Minibinder variants against D,D-heptose 1,7-bisphosphate phosphatase

The site on this Halobacillus D,D-heptose 1,7-bisphosphate phosphatase posed a mixed chemical problem. Aromatic and aliphatic side chains lay among polar loops and accessible backbone, so a binder had to cover greasy surface without stranding polar groups that would otherwise bond to water. The starting design was a 67-residue minibinder with two helices joined by a loop.

Target sequence: MRAVFIDRDGTLGGSDQIEYPGEFTLYKGVEEHIRKLKDSGFLLFSFTNQPGISEGRCSKEQFRKELLGFGMDDVYLCPHKPSDQCECRKPATGMIEEACYDYHLKLNECIVIGDRLKDMEAGKRAGCKRILVRTGGGEEALRELERNQEVVFIHYVAIDINDAIQWLLRSL

Starting binder: NSDEERAEELLREMEKAIEDFPEELAILLEEGQEAAIELQIAQFISAMRRLIREYRKAVGRARGLGR

Backbone model:
């Protein structure tokens, strides 16, 4: 089976900062593009670092309900702070590996879409294809990739998530 | 010694990057994506500069005290 792993903050909507459920707004046209991508036969998963959960600012259930409501097929969350040294927080691959186990994925046929260097690193480490969006933190991520970085091959650099989805649909 | 082994590892990494770069670039050229091509070129140059710098350090340490 094939999946697209999509970051939340700065990719689906919001900004380059974490915005909690109730304050988060999708970018224009995202719901329509999500439906098109699902209709093409991809599973769509959120994979998001949300340290506010461990800090008591919001619950996993609130994020899950929101993201399923946007049309995700499942939701993978890392609730940990960076200092917790967990296996799930991007750029670690634990969320992608969990989805792979749950859904029997062929990771080399899966795609990561995100706006941060850590999203691209997680995708590379897991063996997924990688799309970087310019929304949110995407311009800074491009600069970070150009300097003082290990080589992280980027399959497509998209203006936004809708452009990324259109590229995927053309590449089928 | 371990510095000599590190230097050999760095040479192998440089060789692999040089072998991979034309293939990776060809994929991007086929797809016509200018931003991804520019990024790949910038990353290759940056990686090679870093690997050469680290190689020079490893060789210098291998010639240091008792090594």
């Amino acid at each position: 089976m094939r999946a697209v792993f999509i970051d939340r903050d700065g990719t689906l909507g919001g900004s380059d900062q974490i915005e909690y459920p109730g304050e988060f707004t999708l970018y224009k046209g995202v719901e329509e593009h999500i439906r098109k991508l699902k209709d093409s036969g991809f599973l769509l998963f959120s994979f998001t670092n949300q340290p506010g959960i461990s800090e008591g600012r919001c619950s996993k259930e609130q994020f899950r309900k929101e993201l399923l409501g946007f049309g995700m097929d499942d939701v993978y969350l890392c609730p940990h702070k960076p200092s917790d040294q967990c296996e799930c927080r991007k750029p670690a691959t634990g969320m992608i590996e969990e989805a792979c186990y749950d859904y029997h994925l062929k990771l080399n046929e899966c795609i990561v879409i995100g706006d941060r260097l850590k999203d691209m690193e997680a995708g590379k480490r897991a063996g997924c294809k990688r799309i970087l969006v310019r929304t949110g933190g995407g311009e800074e991520a491009l600069r970070e990739l150009e300097r003082n970085q290990e080589v992280v091959f980027i399959h497509y650099v998209a203006i936004d998530i809708n452009d990324a989805i259109q590229w995927l649909l053309r590449s089928l | 010694n371990s510095d000599e082994e590190r230097a050999e590892e760095l040479l192998r990494e440089m060789e692999k990057a040089i072998e991979d770069f034309p293939e990776e670039l060809a994929i991007l050229l086929e797809e016509g994506q200018e931003a991804a091509i520019e990024l790949q070129i910038a990353q290759f140059i940056s990686a090679m500069r870093r690997l050469i710098r680290e190689y020079r350090k490893a060789v210098g340490r291998a010639r240091g005290l008792g090594r």

Every structure and every effect on binding described here came from computation, and none from experiment. Each mutant was made from, and compared with, the parent sequence, meaning the best design up to that point. All changes were in the binder.

The first mutant changed glutamate 13 to methionine and aspartate 20 to threonine in helix 1, and alanine 62 to serine in helix 2. None of the old residues had a steady contact with the target. Predicted affinity was lower, and the mutant could not be placed reliably on the site. The contacts did not explain this.

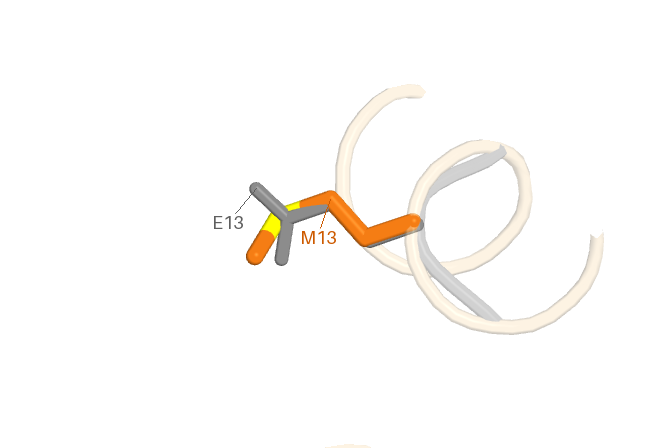
Glutamate 13 to methionine is overlaid on the parent's pose, old side chain gray and new orange, with no target residue (otherwise blue) near enough to draw. Throughout, dashed lines are the polar contacts of just the one model drawn; the text follows the consensus of the predictions, so the two can differ.

In helix 2, leucine 39 to histidine was combined with glutamine 40 to isoleucine and alanine 42 to tyrosine. Leu39 had nestled among the target's Leu142, Leu145, Glu146 and Ile154, while Gln40 met target Phe153 and Ala42 met target Glu146. The modelled interface deteriorated, leaving no dependable pose. A polar ring in a largely greasy patch, or a bulky one in alanine's place, may have fitted poorly.

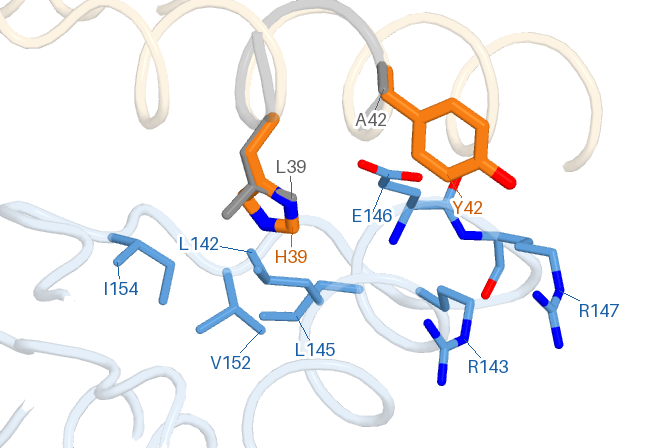
Leucine 39 to histidine and alanine 42 to tyrosine are overlaid near target Leu142, Leu145, Glu146 and Ile154.

Leucine 28 to tyrosine and glutamate 31 to leucine altered the end of helix 1. Leu28 had rested on target Phe153, and Glu31 had grazed target His155 and Trp167. By the model, this mutant was less likely to bind. Its placement was uncertain, though tyrosine may have been too large for the space beside Phe153.

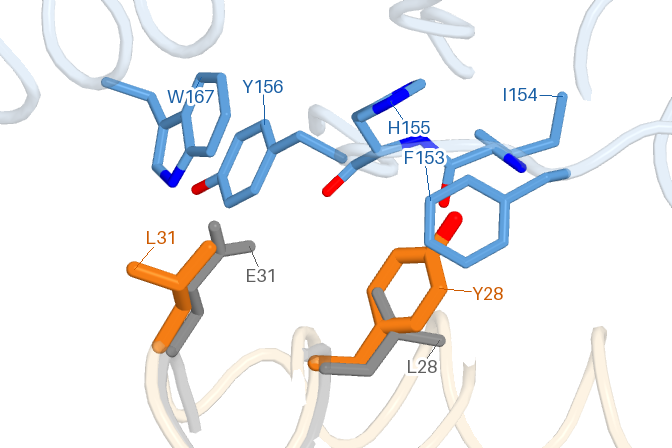
Leucine 28 to tyrosine and glutamate 31 to leucine are overlaid near target Phe153, His155 and Trp167.

The next mutant changed glutamate 24 to phenylalanine, isoleucine 27 to threonine and glutamine 33 to threonine. The first two, in helix 1, had touched target Phe153. Gln33, in the loop, had lain against target Tyr156 and hydrogen-bonded to the backbone of target Val157. A weaker binder was expected, and no clear pose emerged. The short threonines possibly gave up both nonpolar contact and reach.

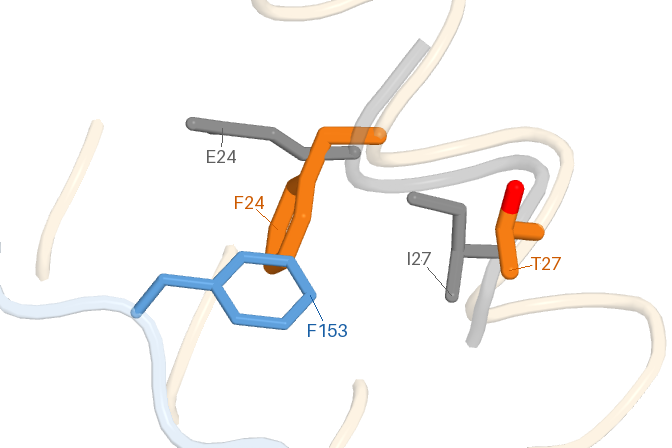
Glutamate 24 to phenylalanine and isoleucine 27 to threonine are overlaid beside target Phe153.

Glutamine 33 to methionine came with glutamine 40 to glutamate and, also in helix 2, arginine 50 to alanine. Gln33 and Arg50 had bonded to the target backbone at Val157 and Gln149, and Gln40 had touched target Phe153. Predicted affinity fell, with no trustworthy geometry. Neither methionine nor alanine could replace those side-chain hydrogen bonds, which may have contributed.

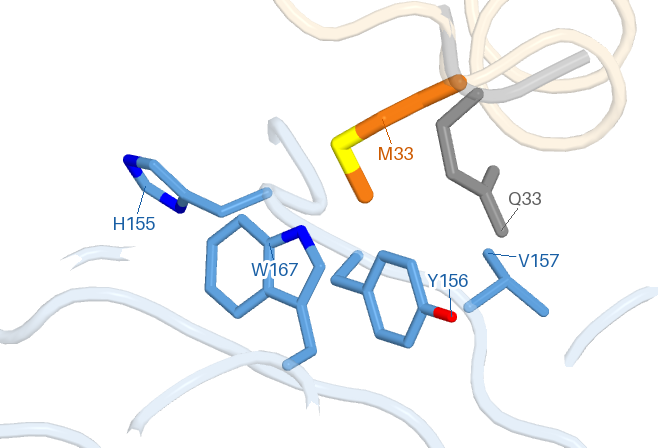
Glutamine 33 to methionine is overlaid near target Tyr156 and Val157.

Another mutant combined glutamate 31 to phenylalanine, leucine 39 to tyrosine and glutamine 43 to glycine. Glu31 had been peripheral and Leu39 well surrounded, while Gln43 in helix 2 had touched the target's Leu145 and Val151 and bonded to its Val152 backbone. The modelled interface deteriorated, and the new contacts were unclear. Glycine removed the bonding side chain and could have loosened the helix, while either new ring might have crowded the site.

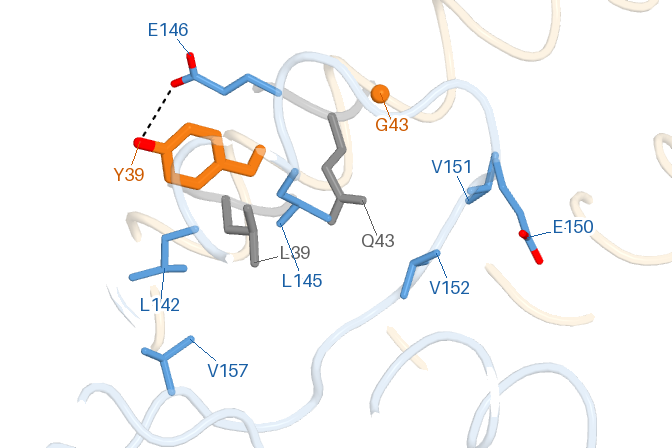
Leucine 39 to tyrosine and glutamine 43 to glycine appear with target Leu142, Leu145, Val151 and Val152.

Glutamate 13 to arginine was paired with glutamate 31 to aspartate. Glu13 had no lasting target contact, and Glu31 had only brushed target His155 and Trp167. Binding was less likely, by the model, and the pose was unresolved. Such faint original contacts offered no clear explanation.

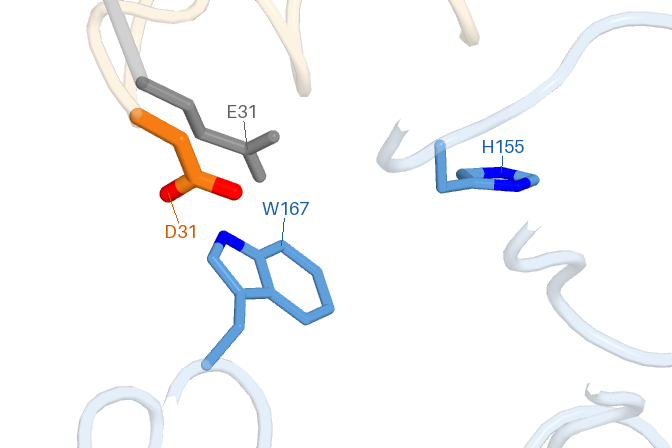
Glutamate 31 to aspartate appears with target His155 and Trp167.

Isoleucine 27 to arginine, leucine 39 to methionine and arginine 50 to tyrosine spanned both helices. The old residues had met the target at Phe153, the patch around Leu142 and the Gln149 backbone, respectively. Predicted affinity was lower, and the binder found no settled position. Putting a charge in place of nonpolar contact with Phe153 was one plausible cause, though it was not isolated.

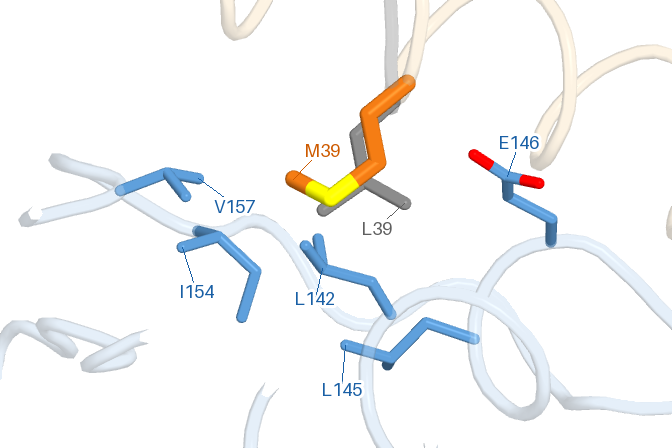
Leucine 39 to methionine is overlaid near target Leu142, Leu145 and Ile154.

Within helix 1, isoleucine 27 to glutamate accompanied glutamate 31 to threonine. Ile27 had pressed against target Phe153, whereas Glu31 had scarcely reached target His155 and Trp167. This mutant was expected to be a weaker binder. No reliable pose was obtained, but a carboxylate seemed a poor substitute for hydrocarbon beside an aromatic ring.

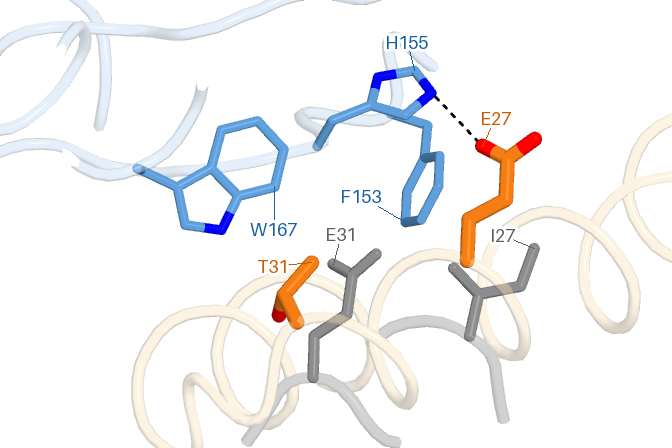
Isoleucine 27 to glutamate and glutamate 31 to threonine appear with target Phe153, His155 and Trp167.

Along helix 2, the changes were glutamine 43 to tyrosine, serine 46 to threonine and alanine 47 to arginine. Gln43 had bonded to the target's Val152 backbone, Ser46 had skimmed target Glu146, Arg147 and Asn148, and Ala47 had just reached target Val151. The modelled interface worsened and lost its defined arrangement. All the replacements were larger, perhaps too large so near the target's loop.

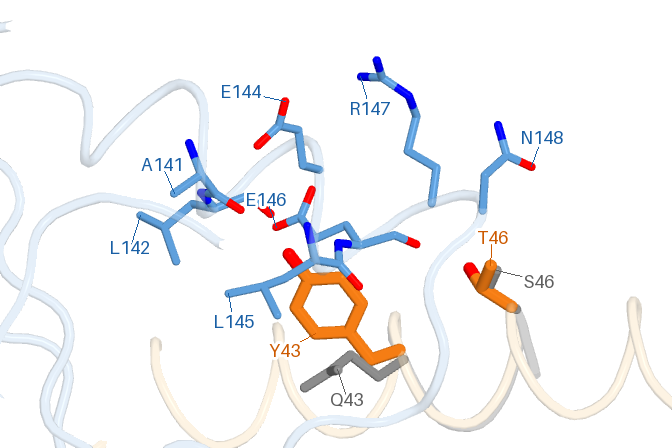
Glutamine 43 to tyrosine and serine 46 to threonine are overlaid near target Leu145, Glu146, Arg147 and Asn148.

Leucine 39 to serine and glutamine 43 to methionine replaced residues that had both touched target Leu145. The model made this mutant less likely to bind and could not position it with confidence. Serine probably left the nonpolar patch uncovered, and methionine lacked the amide that had bonded to target Val152.

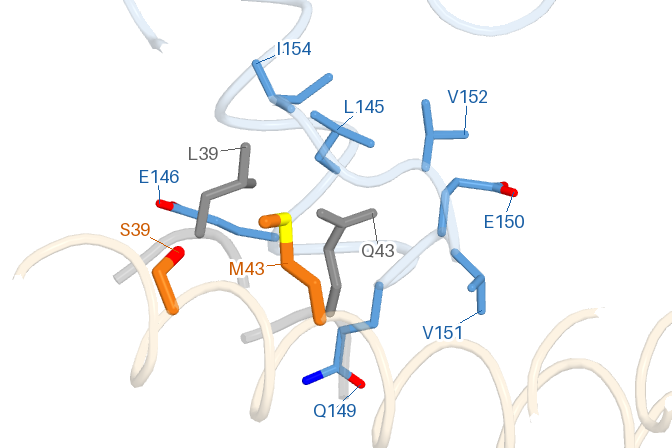
Leucine 39 to serine and glutamine 43 to methionine appear with target Leu145, Val151, Val152 and Ile154.

Still on the starting sequence, glutamate 24 to asparagine was combined with glutamate 31 to threonine. Glu24 had leaned on target Phe153, and Glu31 had sat at the fringe of target His155 and Trp167. Predicted affinity was much higher, and this became the parent sequence. Asn24 stayed on Phe153, and Thr31 settled against Trp167. Binder Leu28 gained contact with target His155 and binder Gln33 with target Val157, while binder Gln40 eased off Phe153. Trading long, charged side chains for compact neutral ones probably suited this aromatic surface. Thr31 had also appeared in a losing mutant, alongside Glu27, so it was no guarantee, and neither change could take sole credit.

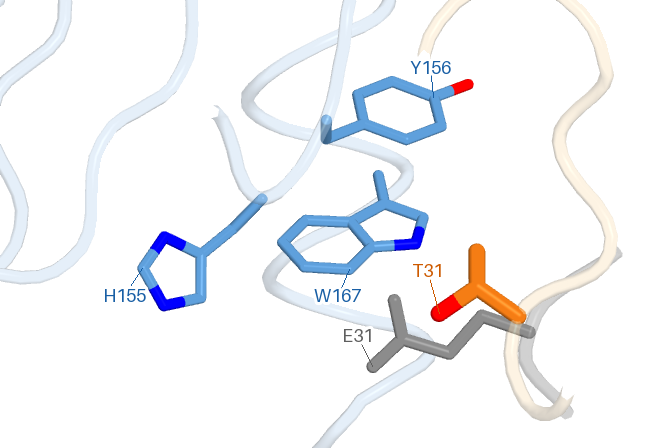
Glutamate 31 to threonine appears with target His155, Tyr156 and Trp167.

Threonine 31 to phenylalanine, glutamine 33 to isoleucine and serine 46 to lysine followed. In the new parent sequence, Thr31 touched target Trp167, and Gln33 and Ser46 bonded to the target backbone at Val157 and Glu146. The modelled interface deteriorated sharply, with no credible pose. Lost backbone bonds and added bulk were both possible causes.

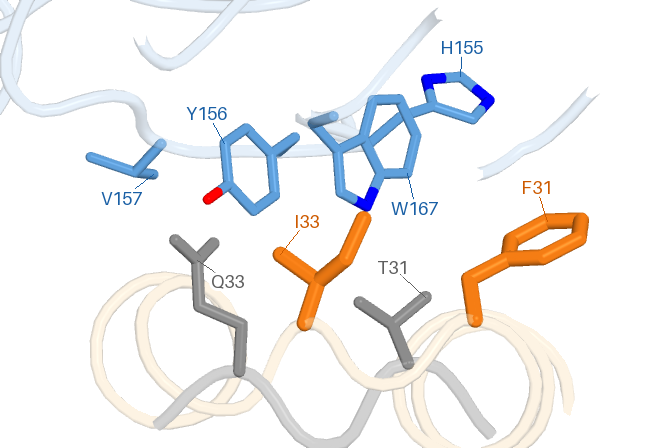
Threonine 31 to phenylalanine and glutamine 33 to isoleucine are overlaid near target Tyr156, Val157 and Trp167.

A helix 2 mutant carried glutamine 43 to methionine, serine 46 to alanine and arginine 50 to proline. The old side chains had hydrogen-bonded to the target backbone at Val152, Glu146 and Gln149, respectively. A far weaker binder was expected, and its position was undetermined. The changes presumably erased that row of bonds, and proline may also have kinked the helix.

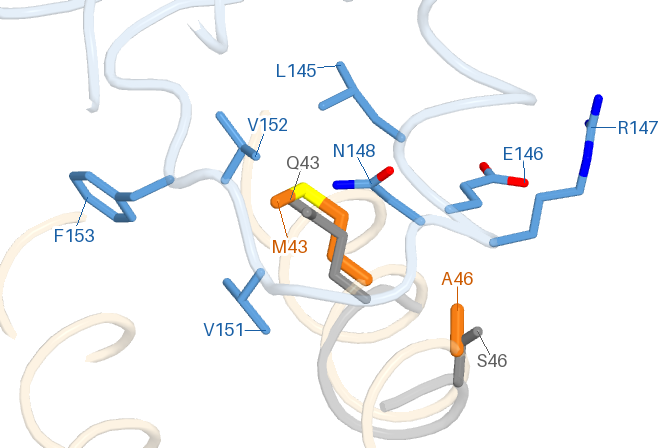
Glutamine 43 to methionine and serine 46 to alanine are overlaid near target Leu145, Glu146 and Val152.

Asparagine 24 to arginine was tried with glutamine 33 to asparagine and glutamine 40 to asparagine. Asn24 had touched target Phe153, Gln33 had held target Tyr156 and Val157, and Gln40 had only grazed target Val151 and Phe153. The mutant was more likely to bind, by the model, and became the parent sequence. Arg24 and Asn33 kept their predecessors' contacts, including the Val157 backbone bond, and Asn40 remained marginal. Binder Gln43 traded packing against target Leu145 for a bond to its backbone. The shorter amide at 33 may have made the same bond with less flexibility to lose, but its effect was not isolated.

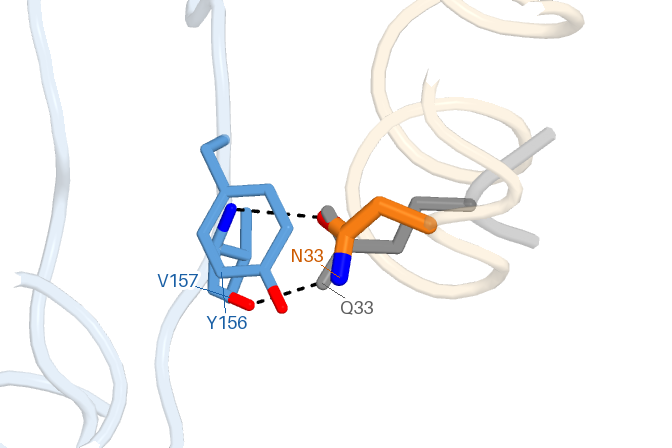
Glutamine 33 to asparagine appears with target Tyr156 and Val157.

Arginine 24 to asparagine and asparagine 33 to glutamine were then joined by arginine 50 to tyrosine. The old residues had engaged the target at Phe153, at Tyr156 and Val157, and at Gln149, respectively. Predicted affinity was lower, so the parent sequence stood. Asn24 and Gln33 kept those partners, while Tyr50 lay against Gln149 without the backbone bond. Binder Asn40 gained target Phe153 and a bond to the Ile154 backbone, but binder Leu28 lost target His155. Binder Gln43 lost target Val151 and went back to packing against Leu145. The losses apparently outweighed the gains.

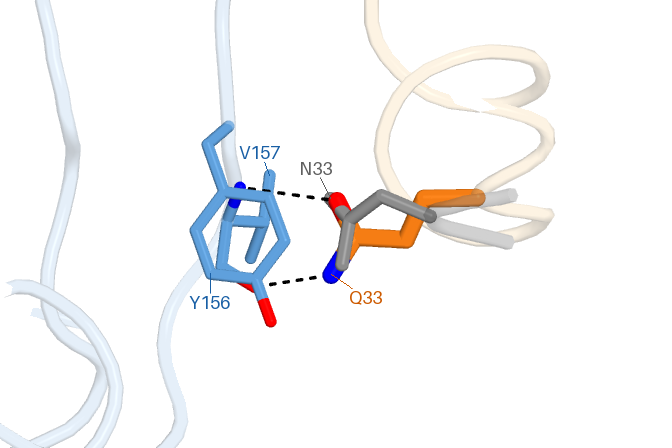
Asparagine 33 to glutamine appears with target Tyr156 and Val157.

A related mutant made asparagine 33 to glutamine and arginine 50 to tyrosine while retaining Arg24. Both old residues had bonded to target backbone, at Val157 and Gln149. The modelled interface deteriorated greatly. Gln33 kept its bond, Tyr50 only packed, and Asn40 made the same gains as before. However, the binder's Leu28, Thr31 and Ser46 lost their holds on target His155, Trp167 and Glu146. Only position 24 differed from the preceding mutant, suggesting that asparagine suited this background better than arginine, although both touched target Phe153.

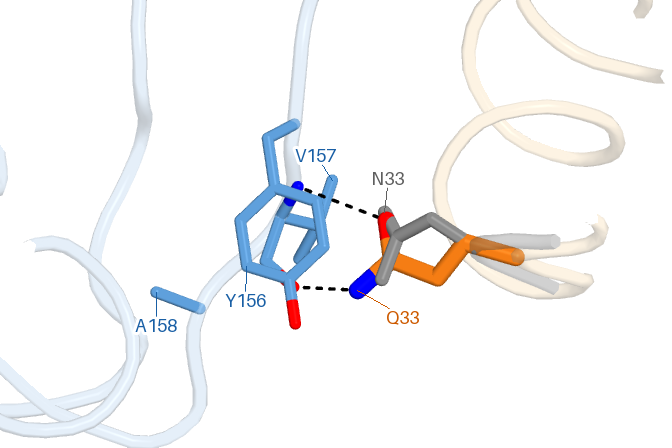
Asparagine 33 to glutamine appears with target Tyr156, Val157 and Ala158.

Arginine 24 to asparagine, asparagine 40 to glutamine and arginine 50 to tyrosine were made with Asn33 in place. Arg24 had rested on target Phe153, Asn40 had brushed it, and Arg50 had bonded to target Gln149. This mutant was expected to be a stronger binder and was carried forward. Asn24 retained Phe153, Gln40 was peripheral, and Tyr50 lay against Gln149 without a hydrogen bond. Binder Ser46 gained packing and a backbone bond at target Arg147, while binder Gln43 swapped its bond to target Leu145 for packing. The closer fit at Ser46 may have offset the lost bonds. Tyr50 had also occurred in losing mutants, so the benefit could be assigned only to the combination.

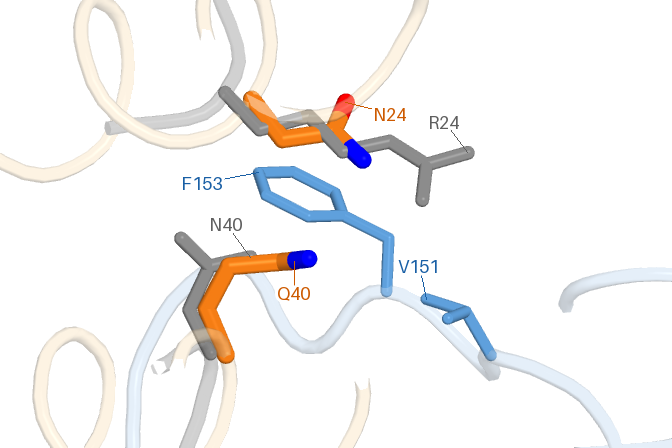
Arginine 24 to asparagine and asparagine 40 to glutamine appear with target Val151 and Phe153.

That mutant was the best overall, with a confidently modelled interface and far higher predicted affinity than the start. Its net changes were glutamate 24 to asparagine, glutamate 31 to threonine, glutamine 33 to asparagine and arginine 50 to tyrosine.

Final binder: NSDEERAEELLREMEKAIEDFPENLAILLETGNEAAIELQIAQFISAMRYLIREYRKAVGRARGLGR

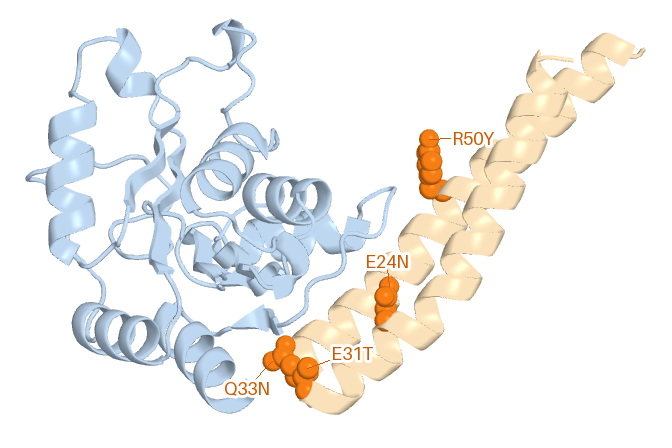
The whole final complex shows the target in pale blue and the binder in pale orange, with side chains that differ from the start as orange spheres.

The predictions favored a binder that joined aliphatic packing to hydrogen bonds with the target's backbone. The binder's Ile27 and Leu28 covered target Phe153, its Leu39 filled the patch of target Leu142, Leu145 and Ile154, and its small Ala35 and Ala42 fitted against target Val157 and Glu146. Compact neutral residues were favored at binder positions 24 and 31, beside target Phe153 and Trp167. The backbone bonds came from amides at 33 and 43, reaching target Val157 and Val152, and from serine at 46, reaching target Glu146 through Asn148. Position 50 accommodated arginine or tyrosine, depending on the other changes.

The predictions disfavored mutants with charge at binder position 27, polar or aromatic replacements for Leu39, large rings at 28, 31 or 42, or loss of the bonding side chains at 33, 43 and 46. Because every mutant carried several changes, these preferences were firmer for the combinations than for any single residue.